# Nanobody replacements against a Bartonella TusA family protein

The target was a sulfurtransferase of the TusA family, a group of small sulfur carriers, from an unclassified Bartonella. The site was a mostly helical surface with a short adjoining loop, where hydrophobic side chains lay among acidic and basic ones.

Target sequence: MAGFLKPIIYDLRGLKCPMPILKTARRLKNLASGDRLTILSDDPLAEQDFKDLCCKYHLKFDYHHRTGHIAFTIIVT

The starting binder was a nanobody of 124 residues: QVQLQESGGGLVQAGESLRLSCAASGGTFSIFYMGWFRQAPGKEREFVASINWSSGRTYAMDFVKGRFTISRDNSKNTLYLQMNSLKPEDTAVYYCAALVFSPSNLRLDEFDYWGQGTQVTVSS

Co-folded model of the target and the binder:
């Protein structure tokens, strides 16, 4: 069961929209159901893109704002 | 699936304006982002500007900020690039590109669809 695996950290700081979403989608294609992917992004526009992706594909997610970036976690379904 | 056709390129003098159009057809309701890229001879293709198709949020690279404006007409599924104050270094083939959602799986990993390009030449 992949549901208790450590989250995979994907550092996309320094990239501007739409690049964080493109790279996130590519990474998600290679993950199994139940895996967790945590993306780090410092582009303030990327948060809404991650929400849009998750809403469109009915993916569960959470996020925290950190100093200078967001950590956005997606649970693969 | 999505087909893109650019138009509006041409030869202009430095300081003049052009408006590029990109007509999208096919599965266009699945478009997440549209964007403009350009490629000058001997150089790699470079990103110019993008627009989130549903929200209208835009981003343009610093080298064109204030001169180029990306916009859309959702009723015609058409993307535009208004290019003002053109410089000789803006000379390139301009490409329209689309990033699409797939309804049945997650396929948002690259701009999926590309036009054939339209030439912009800016003479000094």
């Amino acid at each position: 069961m992949a549901g208790f695996l450590k989250p995979i950290i994907y550092d996309l700081r320094g990239l501007k929209c739409p690049m964080p979403i493109l790279k996130t989608a590519r990474r998600l294609k290679n993950l199994a159901s139940g895996d967790r992917l945590t993306i780090l992004s410092d582009d303030p526009l990327a948060e809404q893109d991650f929400k849009d992706l998750c809403c469109k594909y009915h993916l569960k997610f959470d996020y925290h704002h950190r100093t200078g970036h967001i950590a956005f976690t997606i649970i693969v379904t | 699936q999505v087909q893109l056709q650019e138009s509006g390129g041409g030869l202009v003098q430095a300081g003049e304006s052009l408006r590029l159009s990109c007509a999208a057809s096919g599965g266009t309701f699945s478009i997440f982002y549209m964007g403009w890229f350009r490629q000058a001879p001997g150089k790699e293709r470079e990103f110019v500007a993008s627009i989130n198709w549903s929200s209208g949020r835009t981003y343009a690279m610093d080298f064109v900020k204030g001169r180029f404006t990306i916009s859309r007409d959702n009723s015609k599924n058409t993307l535009y690039l208004q290019m003002n104050s053109l410089k000789p270094e803006d000379t390139a083939v301009y490409y329209c590109a689309a990033l699409v959602f797939s309804p049945s799986n997650l396929r948002l990993d690259e701009f999926d669809y590309w036009g054939q390009g339209t030439q912009v030449t800016v003479s000094s």

Numbering runs sequentially along each chain and follows no antibody scheme. All structures and outcomes here were computed, and none was confirmed by experiment.

In the starting model, the binder's CDR1 and CDR2 gathered around the target's Asp49 and the loop from Lys16 to Pro18. CDR3 covered the target's Leu22, Leu28, Leu53 and Tyr57, and its Asp109 formed a salt bridge with target Lys29. Each round changed the incumbent, the best design so far, and was judged against it.

## Round 1: Ser102 to Gly

Replacing Ser102 with Gly in CDR3 left predicted binding essentially unchanged. The serine's backbone had hydrogen-bonded to the target's Tyr57, which the glycine only grazed. The pose shifted, and the binder's Ser30 and Phe32 picked up Tyr57, while contacts with target Lys16 and Lys56 fell away. Gains and losses apparently cancelled, and the starting design remained the incumbent.

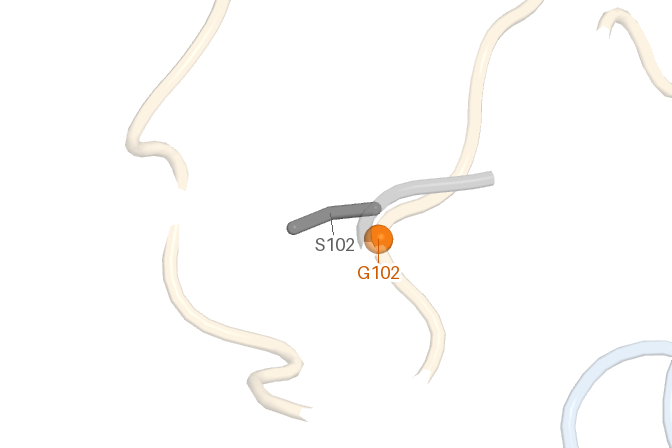
Ser102 to Gly, with the old binder laid onto the new pose, the old side chain gray and the new residue orange; target residues, blue in these close-ups, are too distant to appear. Dashes in these pictures mark polar contacts in a single prediction; the text follows the consensus of the predictions, so the two can differ.

## Round 2: Tyr33 to Asp and Leu99 to Met

Tyr33 to Asp in CDR1, with Leu99 to Met in CDR3, produced a large predicted loss. Tyr33 had rested on the target's Pro18 and hydrogen-bonded to its Asp49, while Leu99 lay against its Leu22. The variant could not be placed with confidence, so its contacts were unknown. A carboxylate near Asp49 would plausibly be repelled, although the methionine may also have contributed.

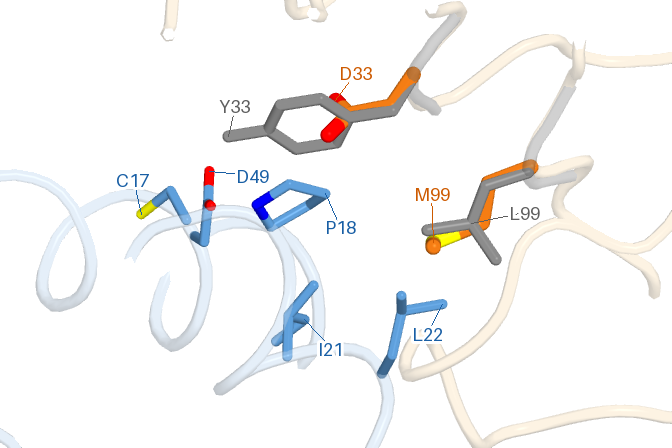
Tyr33 to Asp and Leu99 to Met, overlaid on the earlier pose near target Pro18, Leu22 and Asp49.

## Round 3: Tyr33 to Arg

On its own, Tyr33 to Arg was predicted to impair binding, and no reliable pose emerged. Arginine might in principle pair with the target's Asp49, but it lacks the aromatic ring that had covered Pro18. I inferred that a complementary charge could not substitute for tyrosine's combination of ring and hydroxyl.

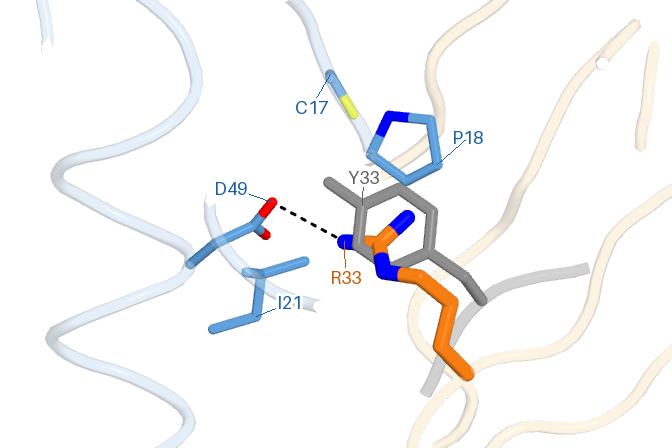
Tyr33 to Arg beside target Cys17, Pro18, Ile21 and Asp49.

## Round 4: Phe32 to Asp and Leu106 to Ile

A predicted loss followed Phe32 to Asp in CDR1 and Leu106 to Ile in CDR3. Phe32 had contacted the target's Ile21, Asp49 and Asp52, and Leu106 its Leu28 and Tyr57. With the new pose uncertain, an acid beside the target's aspartates was the likelier culprit, but isoleucine's different branching could not be excluded.

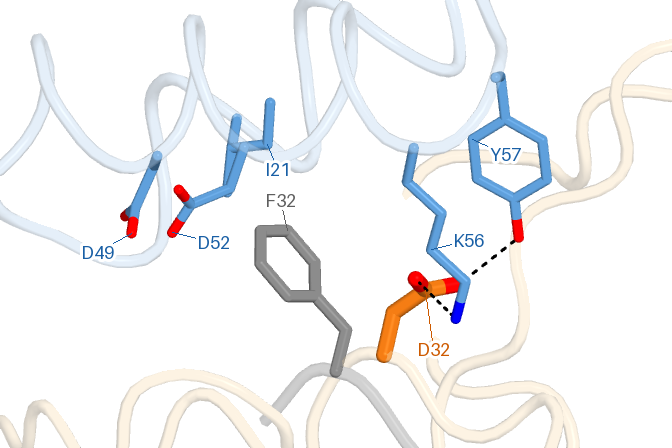
Phe32 to Asp near target Ile21, Asp49 and Asp52.

## Round 5: Tyr33 to Gln and Leu106 to Asp

Combining Tyr33 to Gln with Leu106 to Asp was predicted to impair binding severely. Glutamine could still donate a hydrogen bond but offered no ring to the target's Pro18, and aspartate put a charge where leucine had met target Leu28 and Tyr57. Burying a carboxylate is usually costly, though no trustworthy pose was available to show whether that happened.

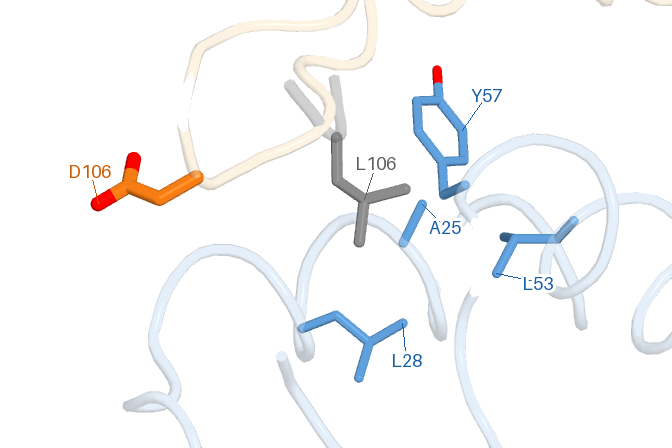
Leu106 to Asp, overlaid on the earlier pose among target Ala25, Leu28, Leu53 and Tyr57.

## Round 6: Phe32 to Tyr and Ser102 to Asp

Phe32 to Tyr together with Ser102 to Asp gave a predicted loss and an unresolved binding mode. The added hydroxyl may have crowded the spot by the target's Ile21, Asp49 and Asp52. Alternatively, aspartate may have disturbed the stretch of CDR3 whose backbone bonded to target Tyr57.

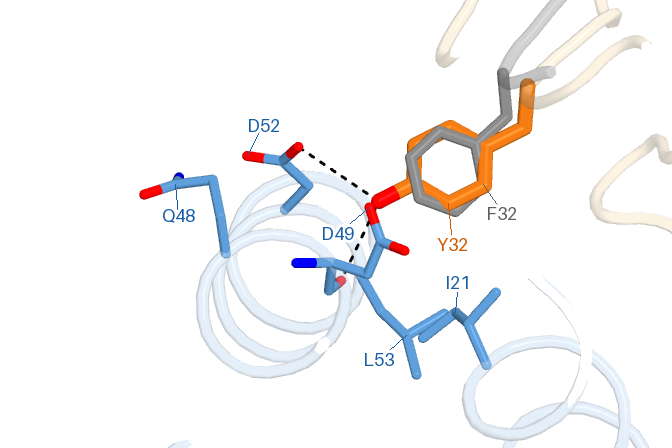
Phe32 to Tyr near target Ile21, Asp49, Asp52 and Leu53.

## Round 7: Arg57 to Gln and Leu108 to Asp

Binding was predicted to suffer from Arg57 to Gln in CDR2 and Leu108 to Asp in CDR3. The binder's Arg57 had lain along target Gln48 and formed a salt bridge with Asp49, while Leu108 touched target Leu53. Removing a favorable charge and putting an acid at a hydrophobic contact could each have hurt, and the variant had no dependable pose.

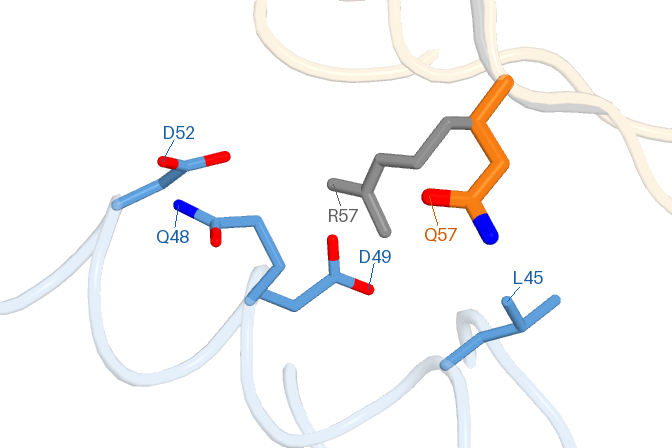
Arg57 to Gln, overlaid on the earlier pose beside target Leu45, Gln48, Asp49 and Asp52.

## Round 8: Arg57 to Trp

The single replacement Arg57 to Trp brought a predicted loss, again without a credible pose. Tryptophan offers ample surface but cannot form the salt bridge to the target's Asp49. This acidic edge of the site seemed to suit a flexible, positive side chain better than a rigid, neutral one.

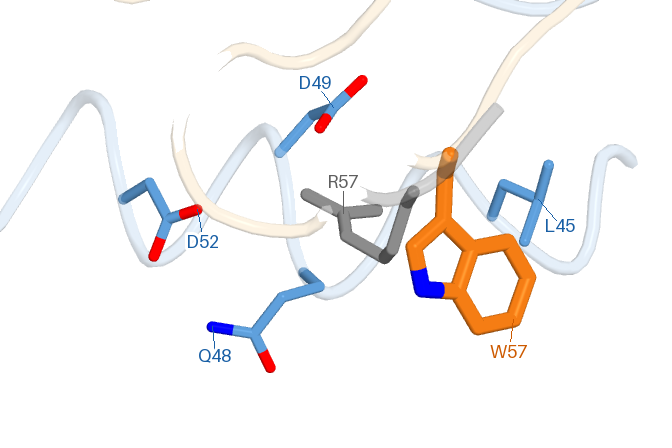
Arg57 to Trp beside target Leu45, Gln48, Asp49 and Asp52.

## Round 9: Leu99 to Pro

Leu99 to Pro was predicted to impair binding, and the complex became uncertain. Proline probably could not reach the target's Leu22 as leucine had. It also restricts the backbone and removes an amide hydrogen, which may have altered how CDR3 left the framework.

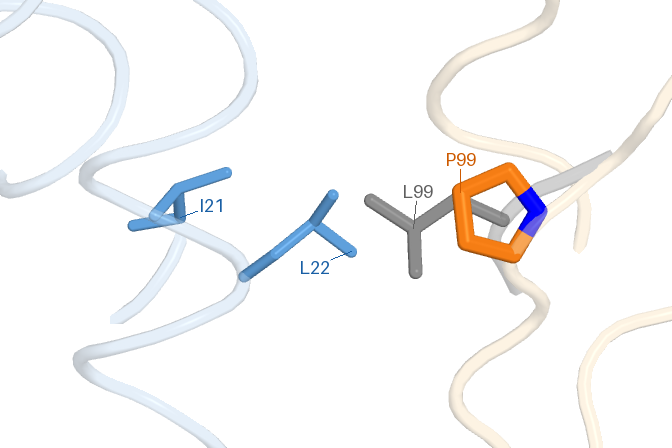
Leu99 to Pro, overlaid on the earlier pose near target Ile21 and Leu22.

## Round 10: Tyr33 to Gln and Ser54 to Asn

Tyr33 to Gln, now paired with Ser54 to Asn in CDR2, led to a predicted loss. Ser54 had made no consistent contact with the target, so suspicion fell on the missing tyrosine at target Pro18 and Asp49. The variant was not reliably placed, however, and an indirect effect of the asparagine remained possible.

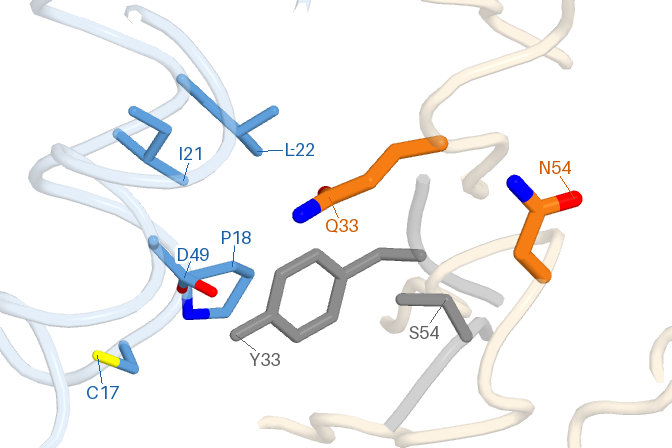
Tyr33 to Gln and Ser54 to Asn, with target Cys17, Pro18, Ile21 and Asp49.

## Round 11: Tyr33 to Lys and Phe101 to Thr

The result of Tyr33 to Lys with Phe101 to Thr in CDR3 was a predicted loss. Phe101 had leaned on the target's Lys56 and Tyr57, a surface that threonine is probably too short to cover. Lysine, like arginine earlier, exchanged the ring at position 33 for a charge. Either could explain why no convincing pose was found.

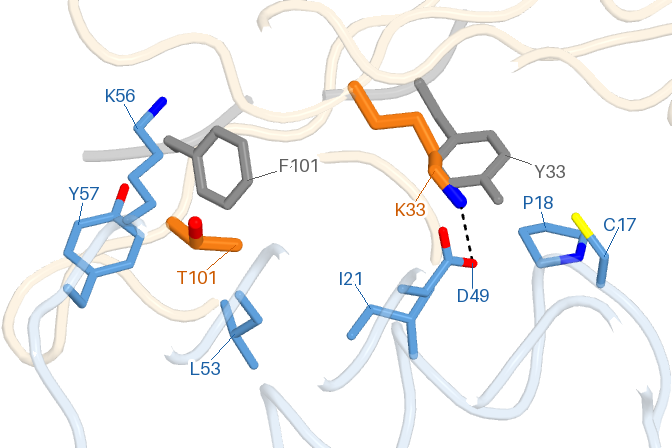
Tyr33 to Lys and Phe101 to Thr, with target Pro18, Asp49, Lys56 and Tyr57.

## Round 12: Tyr59 to Ile and Phe101 to Gly

Tyr59 to Ile in CDR2 and Phe101 to Gly were together predicted to impair binding. The binder lost the ring that had met target Lys16 and the whole side chain that had met target Lys56 and Tyr57. Glycine may also have loosened CDR3, but the pose was too doubtful to say.

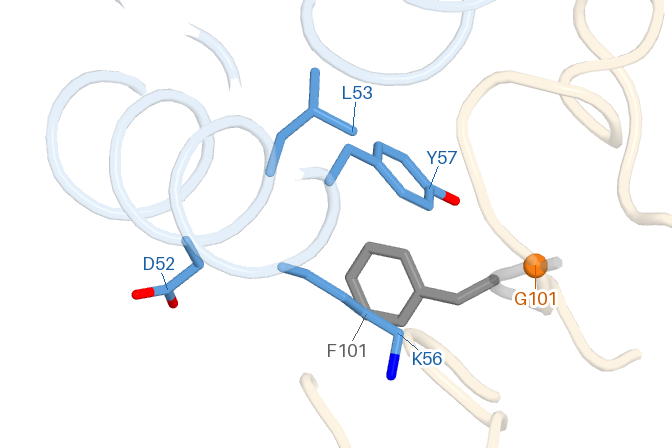
Phe101 to Gly near target Asp52, Leu53, Lys56 and Tyr57.

## Round 13: Leu99 to Glu

With Leu99 to Glu came a predicted loss and no well-defined complex. Although the target's basic Arg26 and Lys29 were in the neighborhood, the leucine's actual partner had been Leu22. Taken with the proline result, this suggested that position 99 needed a nonpolar side chain of sufficient reach.

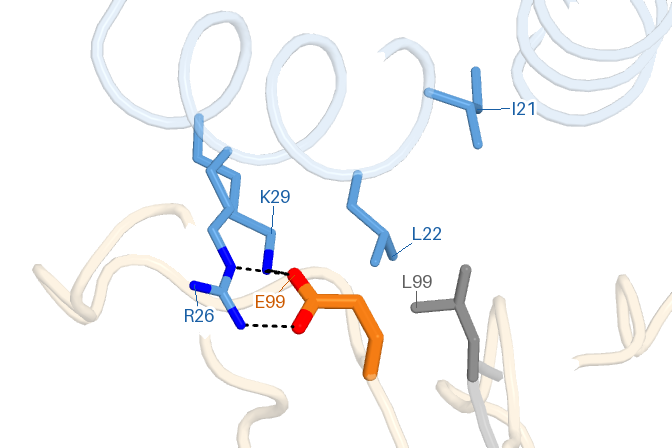
Leu99 to Glu near target Ile21, Leu22, Arg26 and Lys29.

## Round 14: Tyr33 to Asn and Asn105 to Gln

Tyr33 to Asn plus Asn105 to Gln in CDR3 registered as a predicted loss, with the pose undetermined. Asn105 had bonded to the target's Tyr57 through its backbone, which glutamine could in principle also do. A short amide replacing the ring on target Pro18 seemed the more probable cause, though the replacements were not separated.

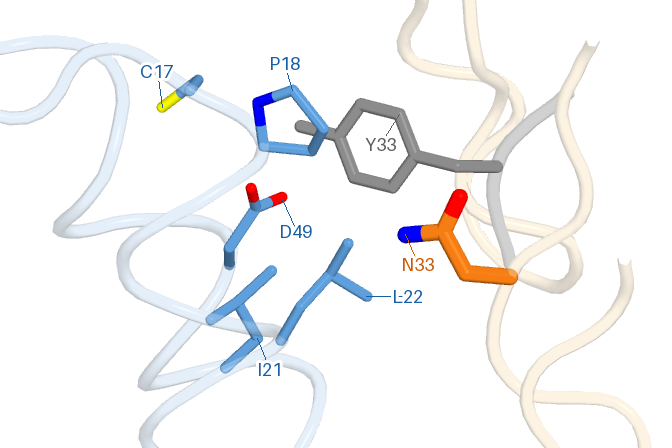
Tyr33 to Asn beside target Cys17, Pro18, Ile21 and Asp49.

## Round 15: Phe32 to Leu and Leu108 to Ile

Phe32 to Leu and Leu108 to Ile were predicted to impair binding. Both preserved hydrophobic character, at the contacts with target Ile21 and Leu53 respectively, yet the variant found no secure placement. Shape may therefore have mattered at one or both positions. The incumbent was still the starting design.

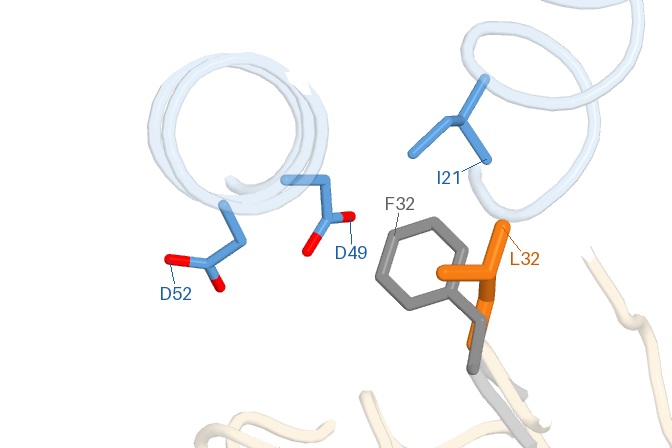
Phe32 to Leu beside target Ile21, Asp49 and Asp52.

## Round 16: Ser55 to Arg and Asn105 to Leu

Ser55 to Arg in CDR2, with Asn105 to Leu, yielded a predicted gain. The serine had had no lasting partner, whereas Arg55 ran along the target's Gln48 and formed a salt bridge with its Asp52. Leu105 gave up the backbone hydrogen bond and nestled among target Leu28, Leu53, Tyr57 and Leu59.

Elsewhere, the binder's Tyr33 and Ser50 engaged target Cys17, while its Phe32 left Asp52 and its Phe47 left Pro18. Both new side chains suited their surroundings, so this round could credit neither alone. The variant became the incumbent.

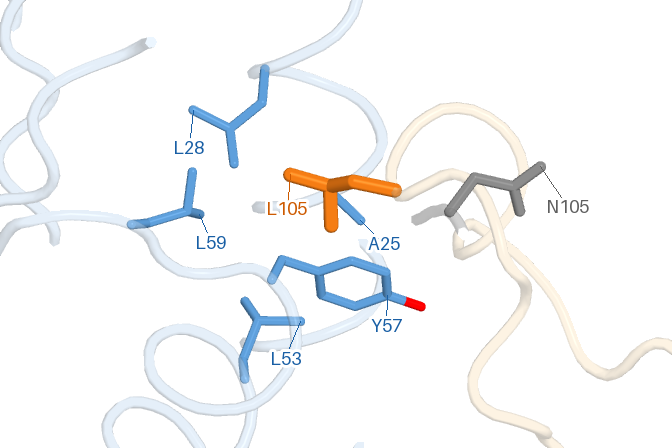
Asn105 to Leu, with the old binder laid onto the new pose, among target Leu28, Leu53, Tyr57 and Leu59.

## Round 17: Tyr59 to His

Tyr59 to His was predicted to improve binding. Histidine lay against the target's Lys16 just as tyrosine had, so the contacts did not explain the gain. The smaller ring may simply have fitted better beside the target's loop. His59 was carried forward with Arg55 and Leu105.

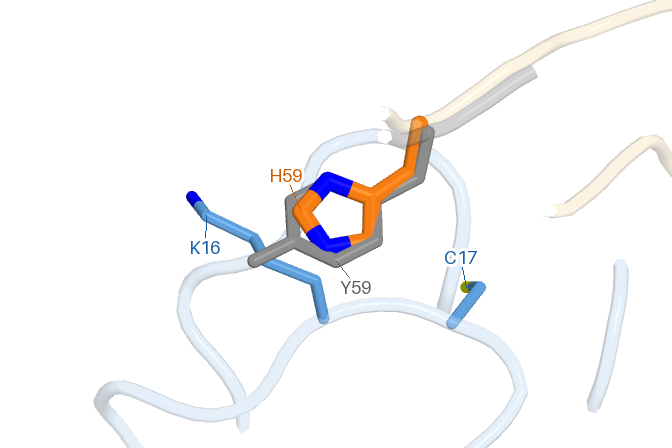
Tyr59 to His beside target Lys16 and Cys17.

## Round 18: Leu105 to Asn and Glu110 to Gln

Leu105 to Asn, restoring the original residue, and Glu110 to Gln in CDR3 together gave a predicted gain. Asn105 relinquished the leucine's hydrophobic contacts and only brushed the target's Tyr57, but neighboring Leu106 left target Lys29 and settled onto Leu53 and Tyr57. The binder's Ser50 lost its hydrogen bond to target Cys17.

Gln110, like the glutamate, scarcely reached target Leu22 and Arg26, so no direct contact argued for it. Repacking of CDR3 may have helped, but the replacements shared the credit. This variant became the incumbent, showing that Leu105 was dispensable in this setting.

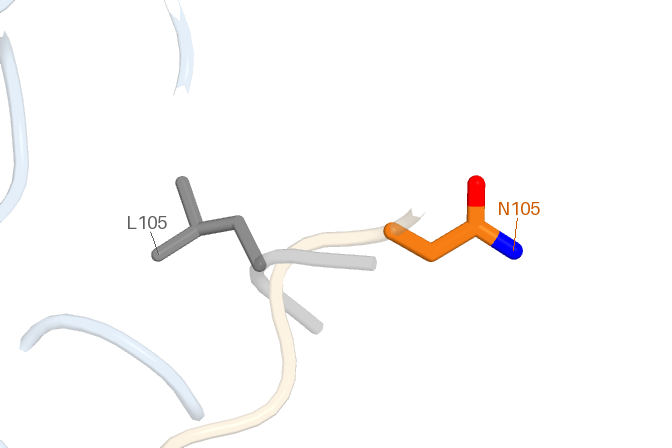
Leu105 to Asn, with the old binder laid onto the new pose and no target residue near enough to draw.

## Round 19: Phe101 to Leu

Phe101 to Leu caused a large predicted loss. The leucine kept the target's Lys56 and Tyr57 and added Leu53, and the binder's His59 gained target Cys17. However, the binder's Leu106 came away from Leu53 and Tyr57, and its Leu108 from target Ile21. The phenyl ring had probably helped hold those CDR3 leucines in position, and the incumbent was retained.

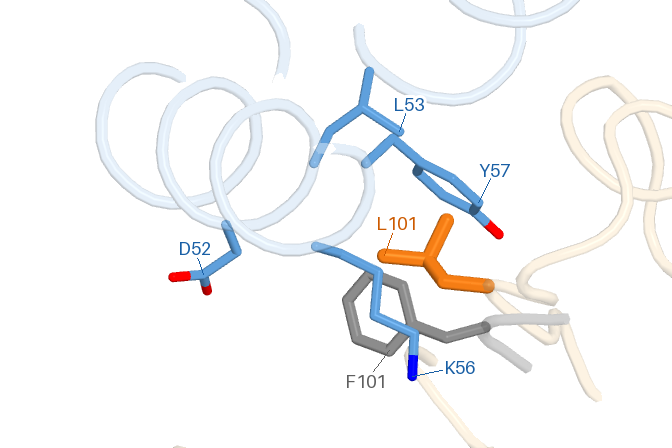
Phe101 to Leu near target Asp52, Leu53, Lys56 and Tyr57.

## The final design and the target's preferences

The best design came from round 18 and differed from the start by Ser55 to Arg, Tyr59 to His and Glu110 to Gln. It showed a large predicted gain over the starting nanobody, with a confidently modelled interface.

Final sequence: QVQLQESGGGLVQAGESLRLSCAASGGTFSIFYMGWFRQAPGKEREFVASINWSRGRTHAMDFVKGRFTISRDNSKNTLYLQMNSLKPEDTAVYYCAALVFSPSNLRLDQFDYWGQGTQVTVSS

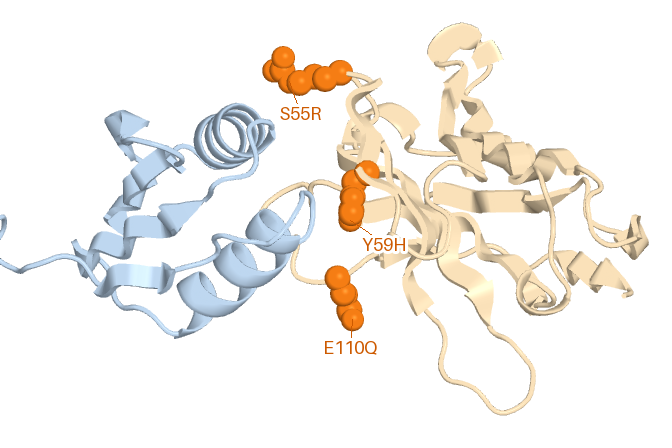
The final complex, with the target pale blue, the binder pale orange and side chains differing from the start as orange spheres.

The predictions favored a hydrophobic CDR3, with Leu99 on the target's Leu22, Phe101 on its Lys56 and Tyr57, Leu106 on its Leu28, Leu53 and Tyr57, and Leu108 on its Ile21 and Leu53. At the margins, the binder's Ser102 hydrogen-bonded to target Tyr57, and its Asp109 paired with Lys29. In CDR1 they favored aromatics: Tyr33 spanning target Cys17, Pro18 and Asp49, and, on evidence from paired replacements only, Phe32 against target Ile21.

Toward the target's acidic helix, they favored hydrogen-bond donors and positive charge in CDR2. The binder's Asn52 bonded to Asp49 and Arg55 paired with target Asp52, while Arg57 finished against target Leu45, no longer in its original salt bridge. Histidine was preferred to tyrosine at binder position 59, beside target Lys16.

The clearest things to avoid, as predicted from single replacements, were Arg at binder position 33, Trp at 57, Pro or Glu at 99, and Leu at 101. Paired replacements also argued, less firmly, against acids facing the target's aspartates or its hydrophobic patch.